# Substitutions in a minibinder against a ModE family transcriptional regulator

The target was a ModE family transcriptional regulator from Desulfuromonadia.

Target sequence: MKTIRVRSKVWLEVDGEPLLGDGRERLLLAIQRTGSLNAAAAELGIPYRKVWSQLRQMEEHAPFPLVRRVKGGKGGGSTSLTEQTVALLARYARLKQGLEAMVDEKFREGAQDDL

Starting binder sequence: GITLERDPNDPNTLYASGGPLRVMVTFYVDDDDDDDEDSEEYRRLVQRLAEIAESVVRELFARISRMFMYLFQ

In silico complex, binder last:
Amino acid sequence: MKTIRVRSKVWLEVDGEPLLGDGRERLLLAIQRTGSLNAAAAELGIPYRKVWSQLRQMEEHAPFPLVRRVKGGKGGGSTSLTEQTVALLARYARLKQGLEAMVDEKFREGAQDDL
Amino acid sequence: GITLERDPNDPNTLYASGGPLRVMVTFYVDDDDDDDEDSEEYRRLVQRLAEIAESVVRELFARISRMFMYLFQ
Repeated sequence: MKTIRVRSKVWLEVDGEPLLGDGRERLLLAIQRTGSLNAAAAELGIPYRKVWSQLRQMEEHAPFPLVRRVKGGKGGGSTSLTEQTVALLARYARLKQGLEAMVDEKFREGAQDDL
Repeated sequence: GITLERDPNDPNTLYASGGPLRVMVTFYVDDDDDDDEDSEEYRRLVQRLAEIAESVVRELFARISRMFMYLFQ
């Protein structure tokens, strides 16, 4: 017998504007892993301009810069996440992990009440 | 306080708001395999989800407020 499960997606807004969700999390993590917007775009399979525009949209509403350019040499330094962004991502990951567990727990509690 | 509302275009999506923060949560039932007993179980899960959704989203927003309070600084 297969178990049907409830899944959840969570999305955060600040001041009525989108800030962070699964797609934007993947974008920021790809930037962190690769150190480059071009490489992040390649990893995600999307155009470079889309990475740039999504990042700019997030920064319009974020209370801190999301990325900084790291000066390492000629021809295009690297891009890294700010410490505030790293903290944001860590908190978002913990939130999603906790949400799934919380849903499972409340379903279990309610099923017991039915008996 | 916390304001809860349901998405007018998606009954499985709830919003919780307080201050500058808003969270959107979409619930869905993962049903990639079926048998005849699962269709009744599916309906029970959907009904059960409707009963707990508000409580889950309120608790989630409380956690979000604690975890993301630095955004208010």

Every structure and binding outcome below came from computation, and none was measured experimentally.

## Design 1: Y28E

Y28E was predicted to be neutral, so the starting binder remained the current lead. Tyr28, on the binder's third strand, had made a backbone hydrogen bond with target Arg7 and rested against Arg7 and Lys9. Glutamate only grazed target Arg5 through Arg7, while binder Arg48 gained a hydrogen bond to the backbone of target Phe107. The aromatic ring appeared dispensable.

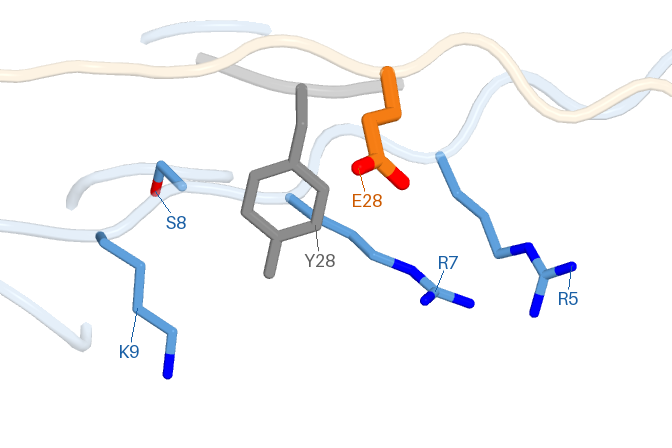
Y28E near target Arg5, Arg7 and Lys9, with the old side chain in gray, the new one in orange and target residues in blue. Each close-up shows one of several predicted models, with close polar atoms joined by dashes; some don't hold up in repeat predictions, and the text doesn't count them.

## Design 2: V56Q/I64L

V56Q/I64L left predicted affinity essentially unchanged and was not kept. Both positions lay on the binder's helix. Residue 56 traded target Lys106 for Met102, and Leu64 retained target Leu12 but lost Leu95. Other packing contacts came and went, suggesting a rearrangement with no net benefit.

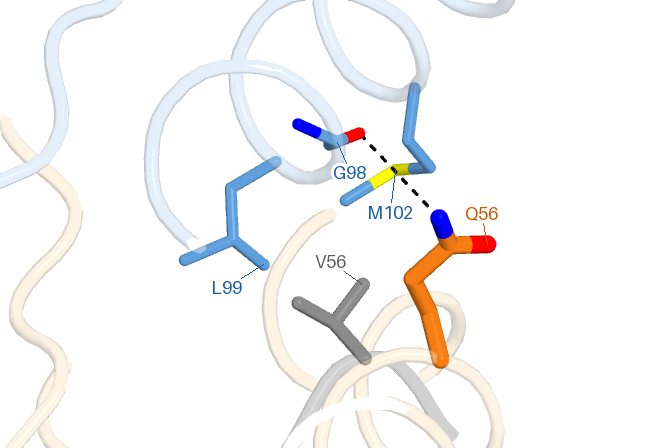
V56Q near target Gly98, Leu99 and Met102, with the old binder overlaid on the new pose.

## Design 3: E37M/V56A

E37M/V56A was also predicted to be neutral, and the current lead stood. In a binder loop, Met37 reached target Lys2, where glutamate had lacked a stable partner. Ala56 touched target Met102 and Val103 as well as Lys106, perhaps because a smaller side chain let the helices sit closer.

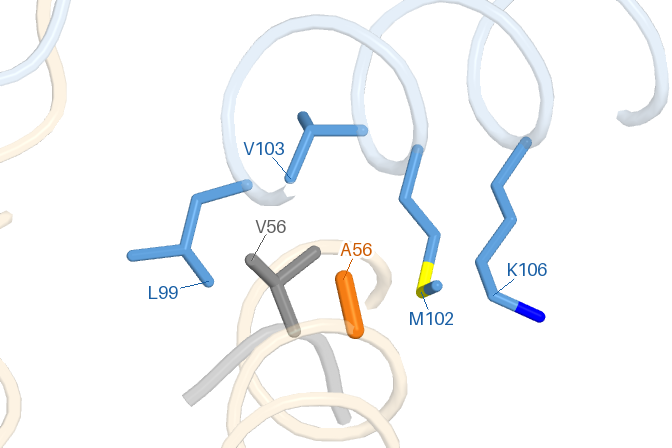
V56A beside target Leu99, Met102, Val103 and Lys106.

## Design 4: M24W/Y28Q/L60M/Y70D

Predicted binding was about the same with M24W/Y28Q/L60M/Y70D, and the set was dropped. On the binder strand, Trp24 preserved the contacts with target Trp11 and added a hydrogen bond to Glu13, although binder Arg22 lost its salt bridge to that glutamate. Gln28 kept the backbone bond to target Arg7 without tyrosine's packing. On the helix, Met60 met the same target residues as leucine, and Asp70 largely let go of target Arg91. Gains and losses may have cancelled.

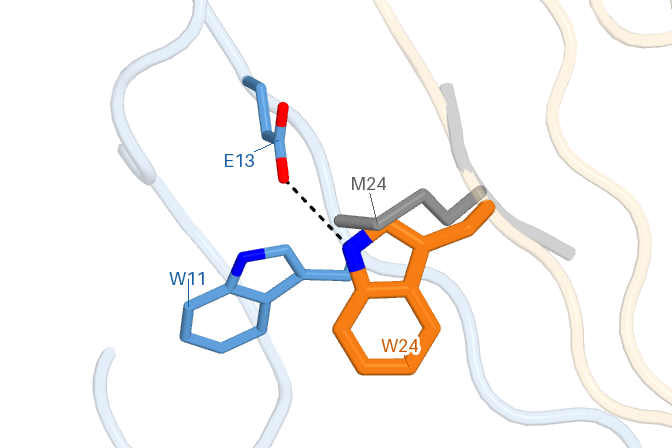
M24W alongside target Trp11 and Glu13.

## Design 5: D38E/L60A

D38E/L60A was expected neither to enhance nor to reduce affinity and was not carried forward. Binder loop residue 38 made no lasting target contact in either form. Ala60 gave up most of leucine's packing against target Leu95, Leu99 and Met102. New contacts from binder Phe68 to target Val14 and from binder Phe72 to target Phe64 may have compensated.

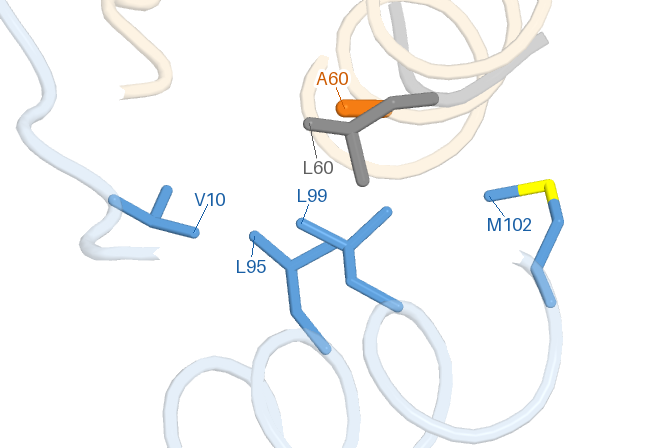
L60A facing target Val10, Leu95, Leu99 and Met102.

## Design 6: L60F/M67E

Predicted affinity increased with L60F/M67E, which became the current lead. Binder Phe60 kept leucine's partners and also reached target Val10 and Lys96, spanning the target's strand and helix. Binder Glu67 preserved methionine's backbone hydrogen bond to target Arg91 and added a salt bridge with it. Fuller hydrophobic packing and charge pairing were both plausible contributors, but neither substitution was tested alone.

The strand pairing also slid by two residues: the backbone of binder Pro20 now bonded to target Glu13 instead of Asp15, and binder Arg22 paired with target Trp11. A shift of two gives strand side chains new neighbours while keeping them on the same face of the sheet.

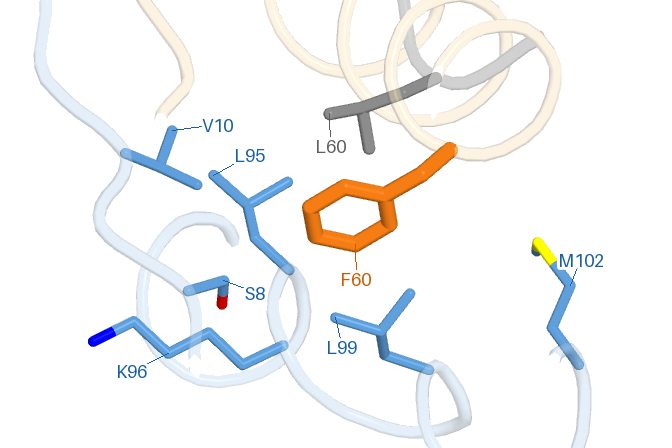
L60F among target Val10, Leu95, Lys96, Leu99 and Met102.

## Design 7: V25I

V25I was predicted to be beneficial and was added to the current lead. Valine on the binder strand had rested against target Leu99, whereas isoleucine only brushed Val6 through Ser8 and Val103, so its own contacts did not explain the gain. The effect may have been indirect, since binder Val23 picked up target Leu99, and binder Phe27 and Leu49 both gained packing against target Phe107.

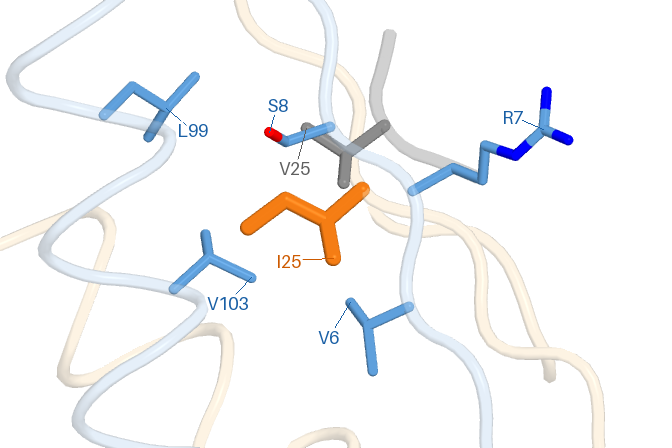
V25I near target Val6, Ser8, Leu99 and Val103.

## Design 8: L21F/R48A

With L21F/R48A, predicted binding was far weaker, and the pair was discarded. Binder strand residue 21 moved from target Leu12 to Val14. On the helix, Ala48 touched target Phe107, whereas arginine had only skimmed Asp114. The binder shifted as a whole, and its strand returned to the starting register. The bulky ring may have fitted the newer pairing poorly, though its effect could not be separated from the loss of arginine.

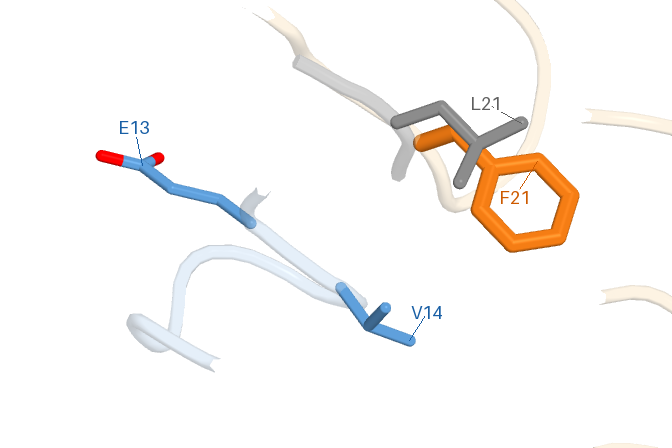
L21F by target Glu13 and Val14, with the old binder superimposed on the new pose.

## Design 9: V23I/L49Q

V23I/L49Q was predicted to be deleterious, leaving the current lead in place. On the binder strand, Ile23 contacted target Val10 and Leu99 just as valine had. On the helix, Gln49 held on to target Ile4 but lost Phe107. A polar amide is costly to bury without hydrogen-bond partners, which made glutamine the likelier cause.

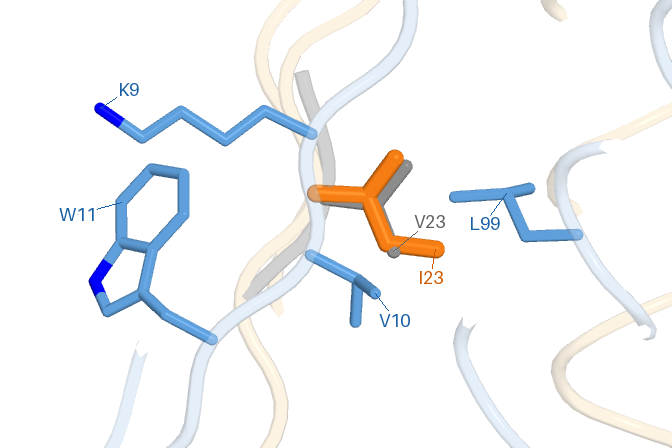
V23I next to target Val10 and Leu99.

## Design 10: V23I/L49G

V23I/L49G made no real difference to predicted affinity and was not adopted. Binder Ile23 again kept valine's partners, while Gly49 scarcely reached target Phe107. Because this design differed from the previous one only at position 49, the earlier penalty pointed to glutamine. Glycine also gave up packing, so placing a polar group in this hydrophobic patch seemed more costly than removing leucine.

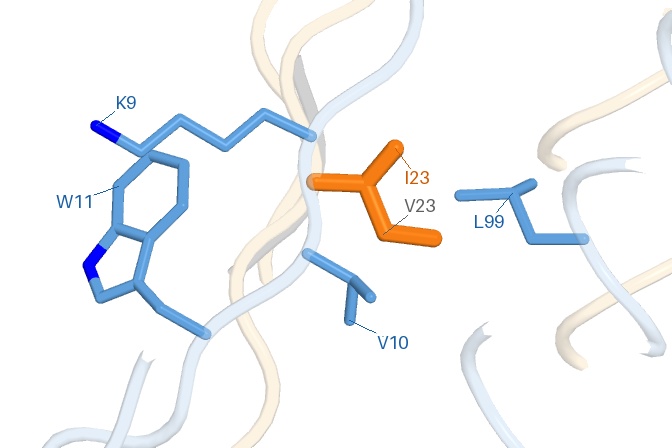
V23I with target Lys9, Val10, Trp11 and Leu99.

## Design 11: T26S/V56I

T26S/V56I was expected to enhance affinity and became the current lead. Binder Ser26 maintained threonine's backbone bond to target Arg7. Ile56 extended valine's packing on target Met102 and Lys106 to Val103 and Phe107, and binder Glu59 gained a salt bridge with target Lys106. Broader contact between the helices was a reasonable explanation, although serine could have contributed.

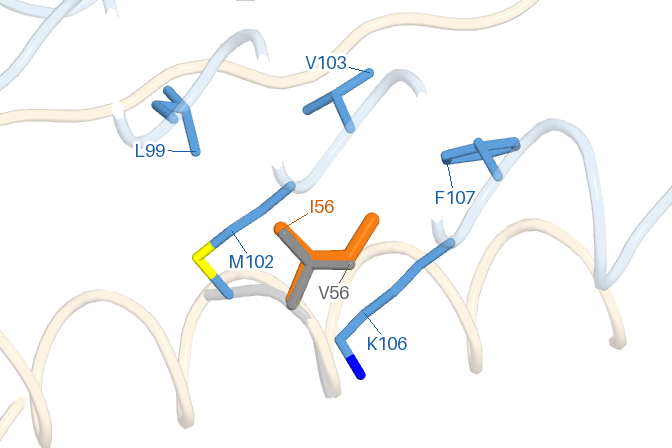
V56I against target Met102, Val103, Lys106 and Phe107.

## Design 12: Y28E/I56A/I64N/Y70F

Predicted binding was stronger with Y28E/I56A/I64N/Y70F, and all four substitutions entered the current lead. Binder Glu28 kept the backbone bond to target Arg5 and formed a salt bridge with it. Phe70 settled against target Arg91, which tyrosine had hardly reached, and Asn64 still contacted target Leu95. Ala56 retained only target Lys106, but binder Val23 and Ile25 gained packing on target Val10 and Val103, respectively.

Y28E had been neutral by itself in the starting register, so either its value depended on its surroundings or the other substitutions supplied the gain. Isoleucine's wider reach at position 56 was evidently not essential.

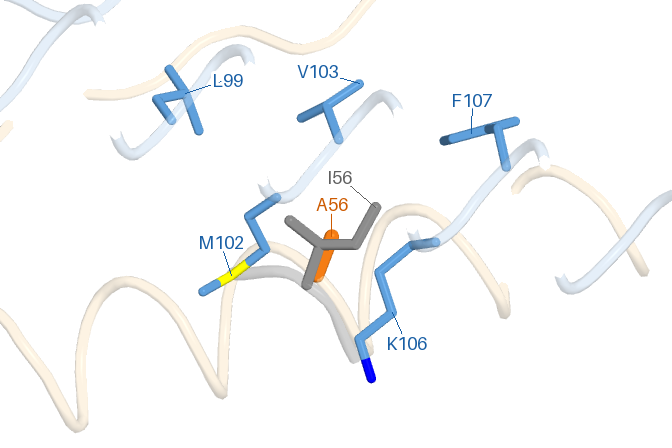
I56A opposite target Met102, Val103, Lys106 and Phe107.

## Design 13: R22N/I25R/A56G/N64L

Predicted affinity decreased sharply with R22N/I25R/A56G/N64L, and the set was rejected. Previously, binder Arg22 had engaged target Trp11 and Glu13, while binder Ile25, Ala56 and Asn64 had touched target Val103, Lys106 and Leu95, respectively. The new complex could not be modelled reliably, leaving no contacts to compare. On chemical grounds, Arg25 could have forced a charge into a hydrophobic region, and Gly56 could have destabilized the binder helix.

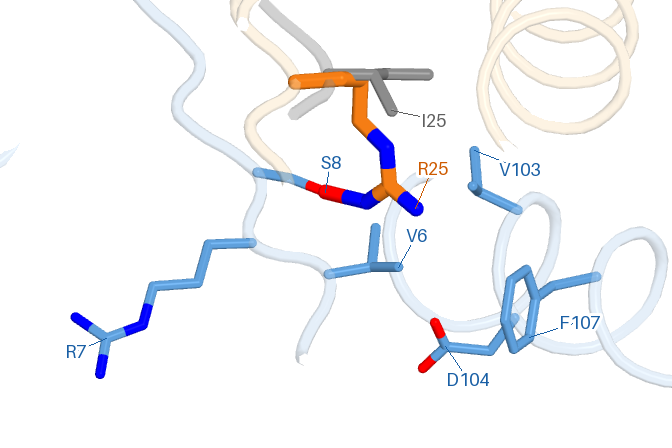
I25R with target Val6, Ser8, Val103, Asp104 and Phe107.

## Design 14: R22N/S26G

R22N/S26G was predicted to be neutral and was not retained. Binder Asn22 lost the salt bridge to target Glu13 but kept its packing and its backbone bond to target Trp11. Gly26 still paired with target Arg7, consistent with an interaction that used only the main chain. This tolerance made R22N an unlikely sole cause of the previous drop.

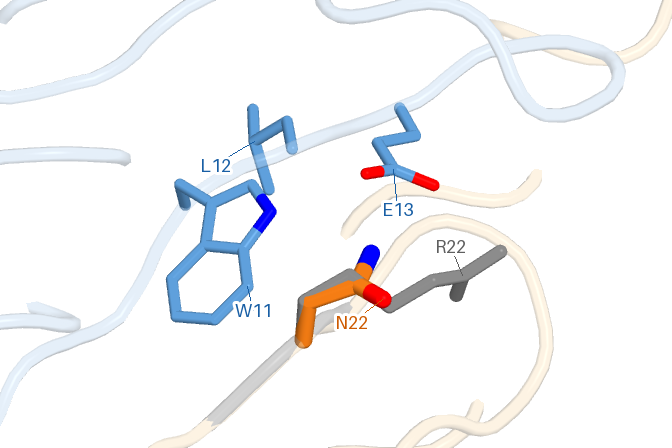
R22N across from target Trp11, Leu12 and Glu13.

## Design 15: M24K/F68W

M24K/F68W left predicted binding about level, so the current lead was unchanged. Binder Lys24 kept the backbone bond to target Lys9 and the packing on Trp11, but no longer packed against Lys9. On the helix, Trp68 added target Tyr92 to phenylalanine's partners, Leu12, Leu88, Arg91 and Leu95. Any benefit may have been offset as binder Phe70 lost target Arg91 and binder Ser55 lost a hydrogen bond to target Lys106.

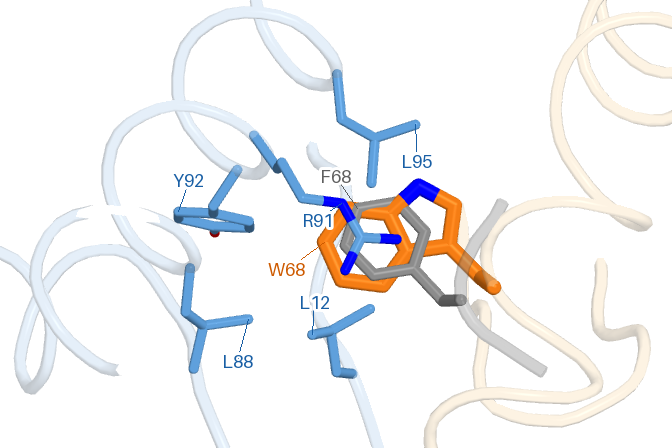
F68W amid target Leu12, Leu88, Arg91, Tyr92 and Leu95.

## Design 16: M24E/V29I/D32E/F61L

M24E/V29I/D32E/F61L was predicted to be beneficial and became the current lead. Binder Glu24 kept the backbone bond to target Lys9 and the packing on Trp11. Its charge may have suited the nearby lysine, although no salt bridge formed there. Further along the strand, Ile29 lost valine's contact with target Lys2, and loop residue Glu32 preserved a backbone bond to target Met1. Binder helix residue 61 had no stable target contact before or after.

Elsewhere, binder Glu41 gained a salt bridge with target Lys2, and binder Leu21 reached target Leu95. The contacts did not single out a responsible substitution.

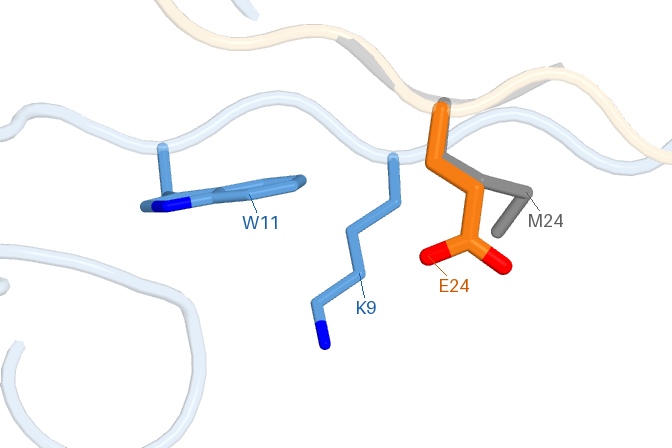
M24E beside target Lys9 and Trp11.

## The best design

Design 16 was the best overall, with far stronger predicted binding than the starting binder. It carried M24E/V25I/T26S/Y28E/V29I/D32E/V56A/L60F/F61L/I64N/M67E/Y70F.

Final binder sequence: GITLERDPNDPNTLYASGGPLRVEISFEIDDEDDDDEDSEEYRRLVQRLAEIAESAVREFLARNSREFMFLFQ

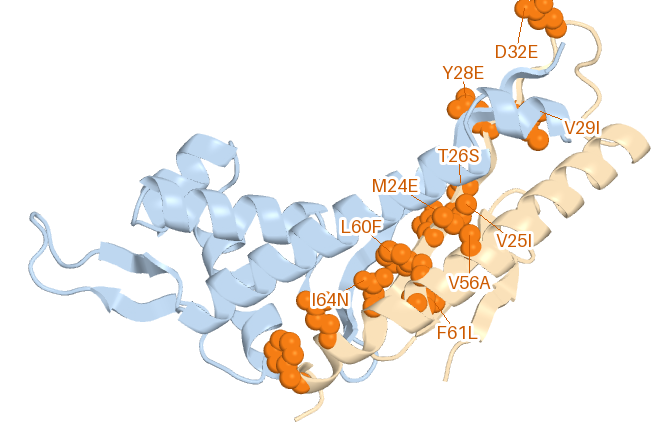
The whole final complex, with the target in pale blue, the binder in pale orange and side chains that differ from the start as orange spheres.

## What this target wants from a binder

The predictions favored a binder strand paired along target Met1 to Glu13, with binder residues 22, 24, 26 and 28 opposite target Trp11, Lys9, Arg7 and Arg5. These backbone-bonded positions tolerated varied side chains. The intervening ones were hydrophobic in the best design: Leu21, Val23, Ile25 and Phe27. Of all the retained substitutions, only V25I showed a predicted benefit in isolation.

On the binder helix, the favored arrangement put Leu45, Leu49 and Ile52 on the patch around target Ile4 and Phe107, Phe60 against target Leu95 and Leu99, and an aromatic residue at 68 by target Leu12 and Leu88. Positions 56 and 64 accepted several kinds of side chain. Acidic binder residues complemented the target's basic ones, with Glu28 near Arg5 and Arg7, Asp31 and Glu41 at Lys2, and Glu67 at Arg91 and Arg94.

The predictions disfavored glutamine at binder position 49, the L21F/R48A pair that undid the newer register, and the combination containing Arg25 and Gly56. Together, these results argued for keeping polar and charged groups out of the hydrophobic patch around target Val103 and Phe107, and for avoiding bulk that could displace the paired strand.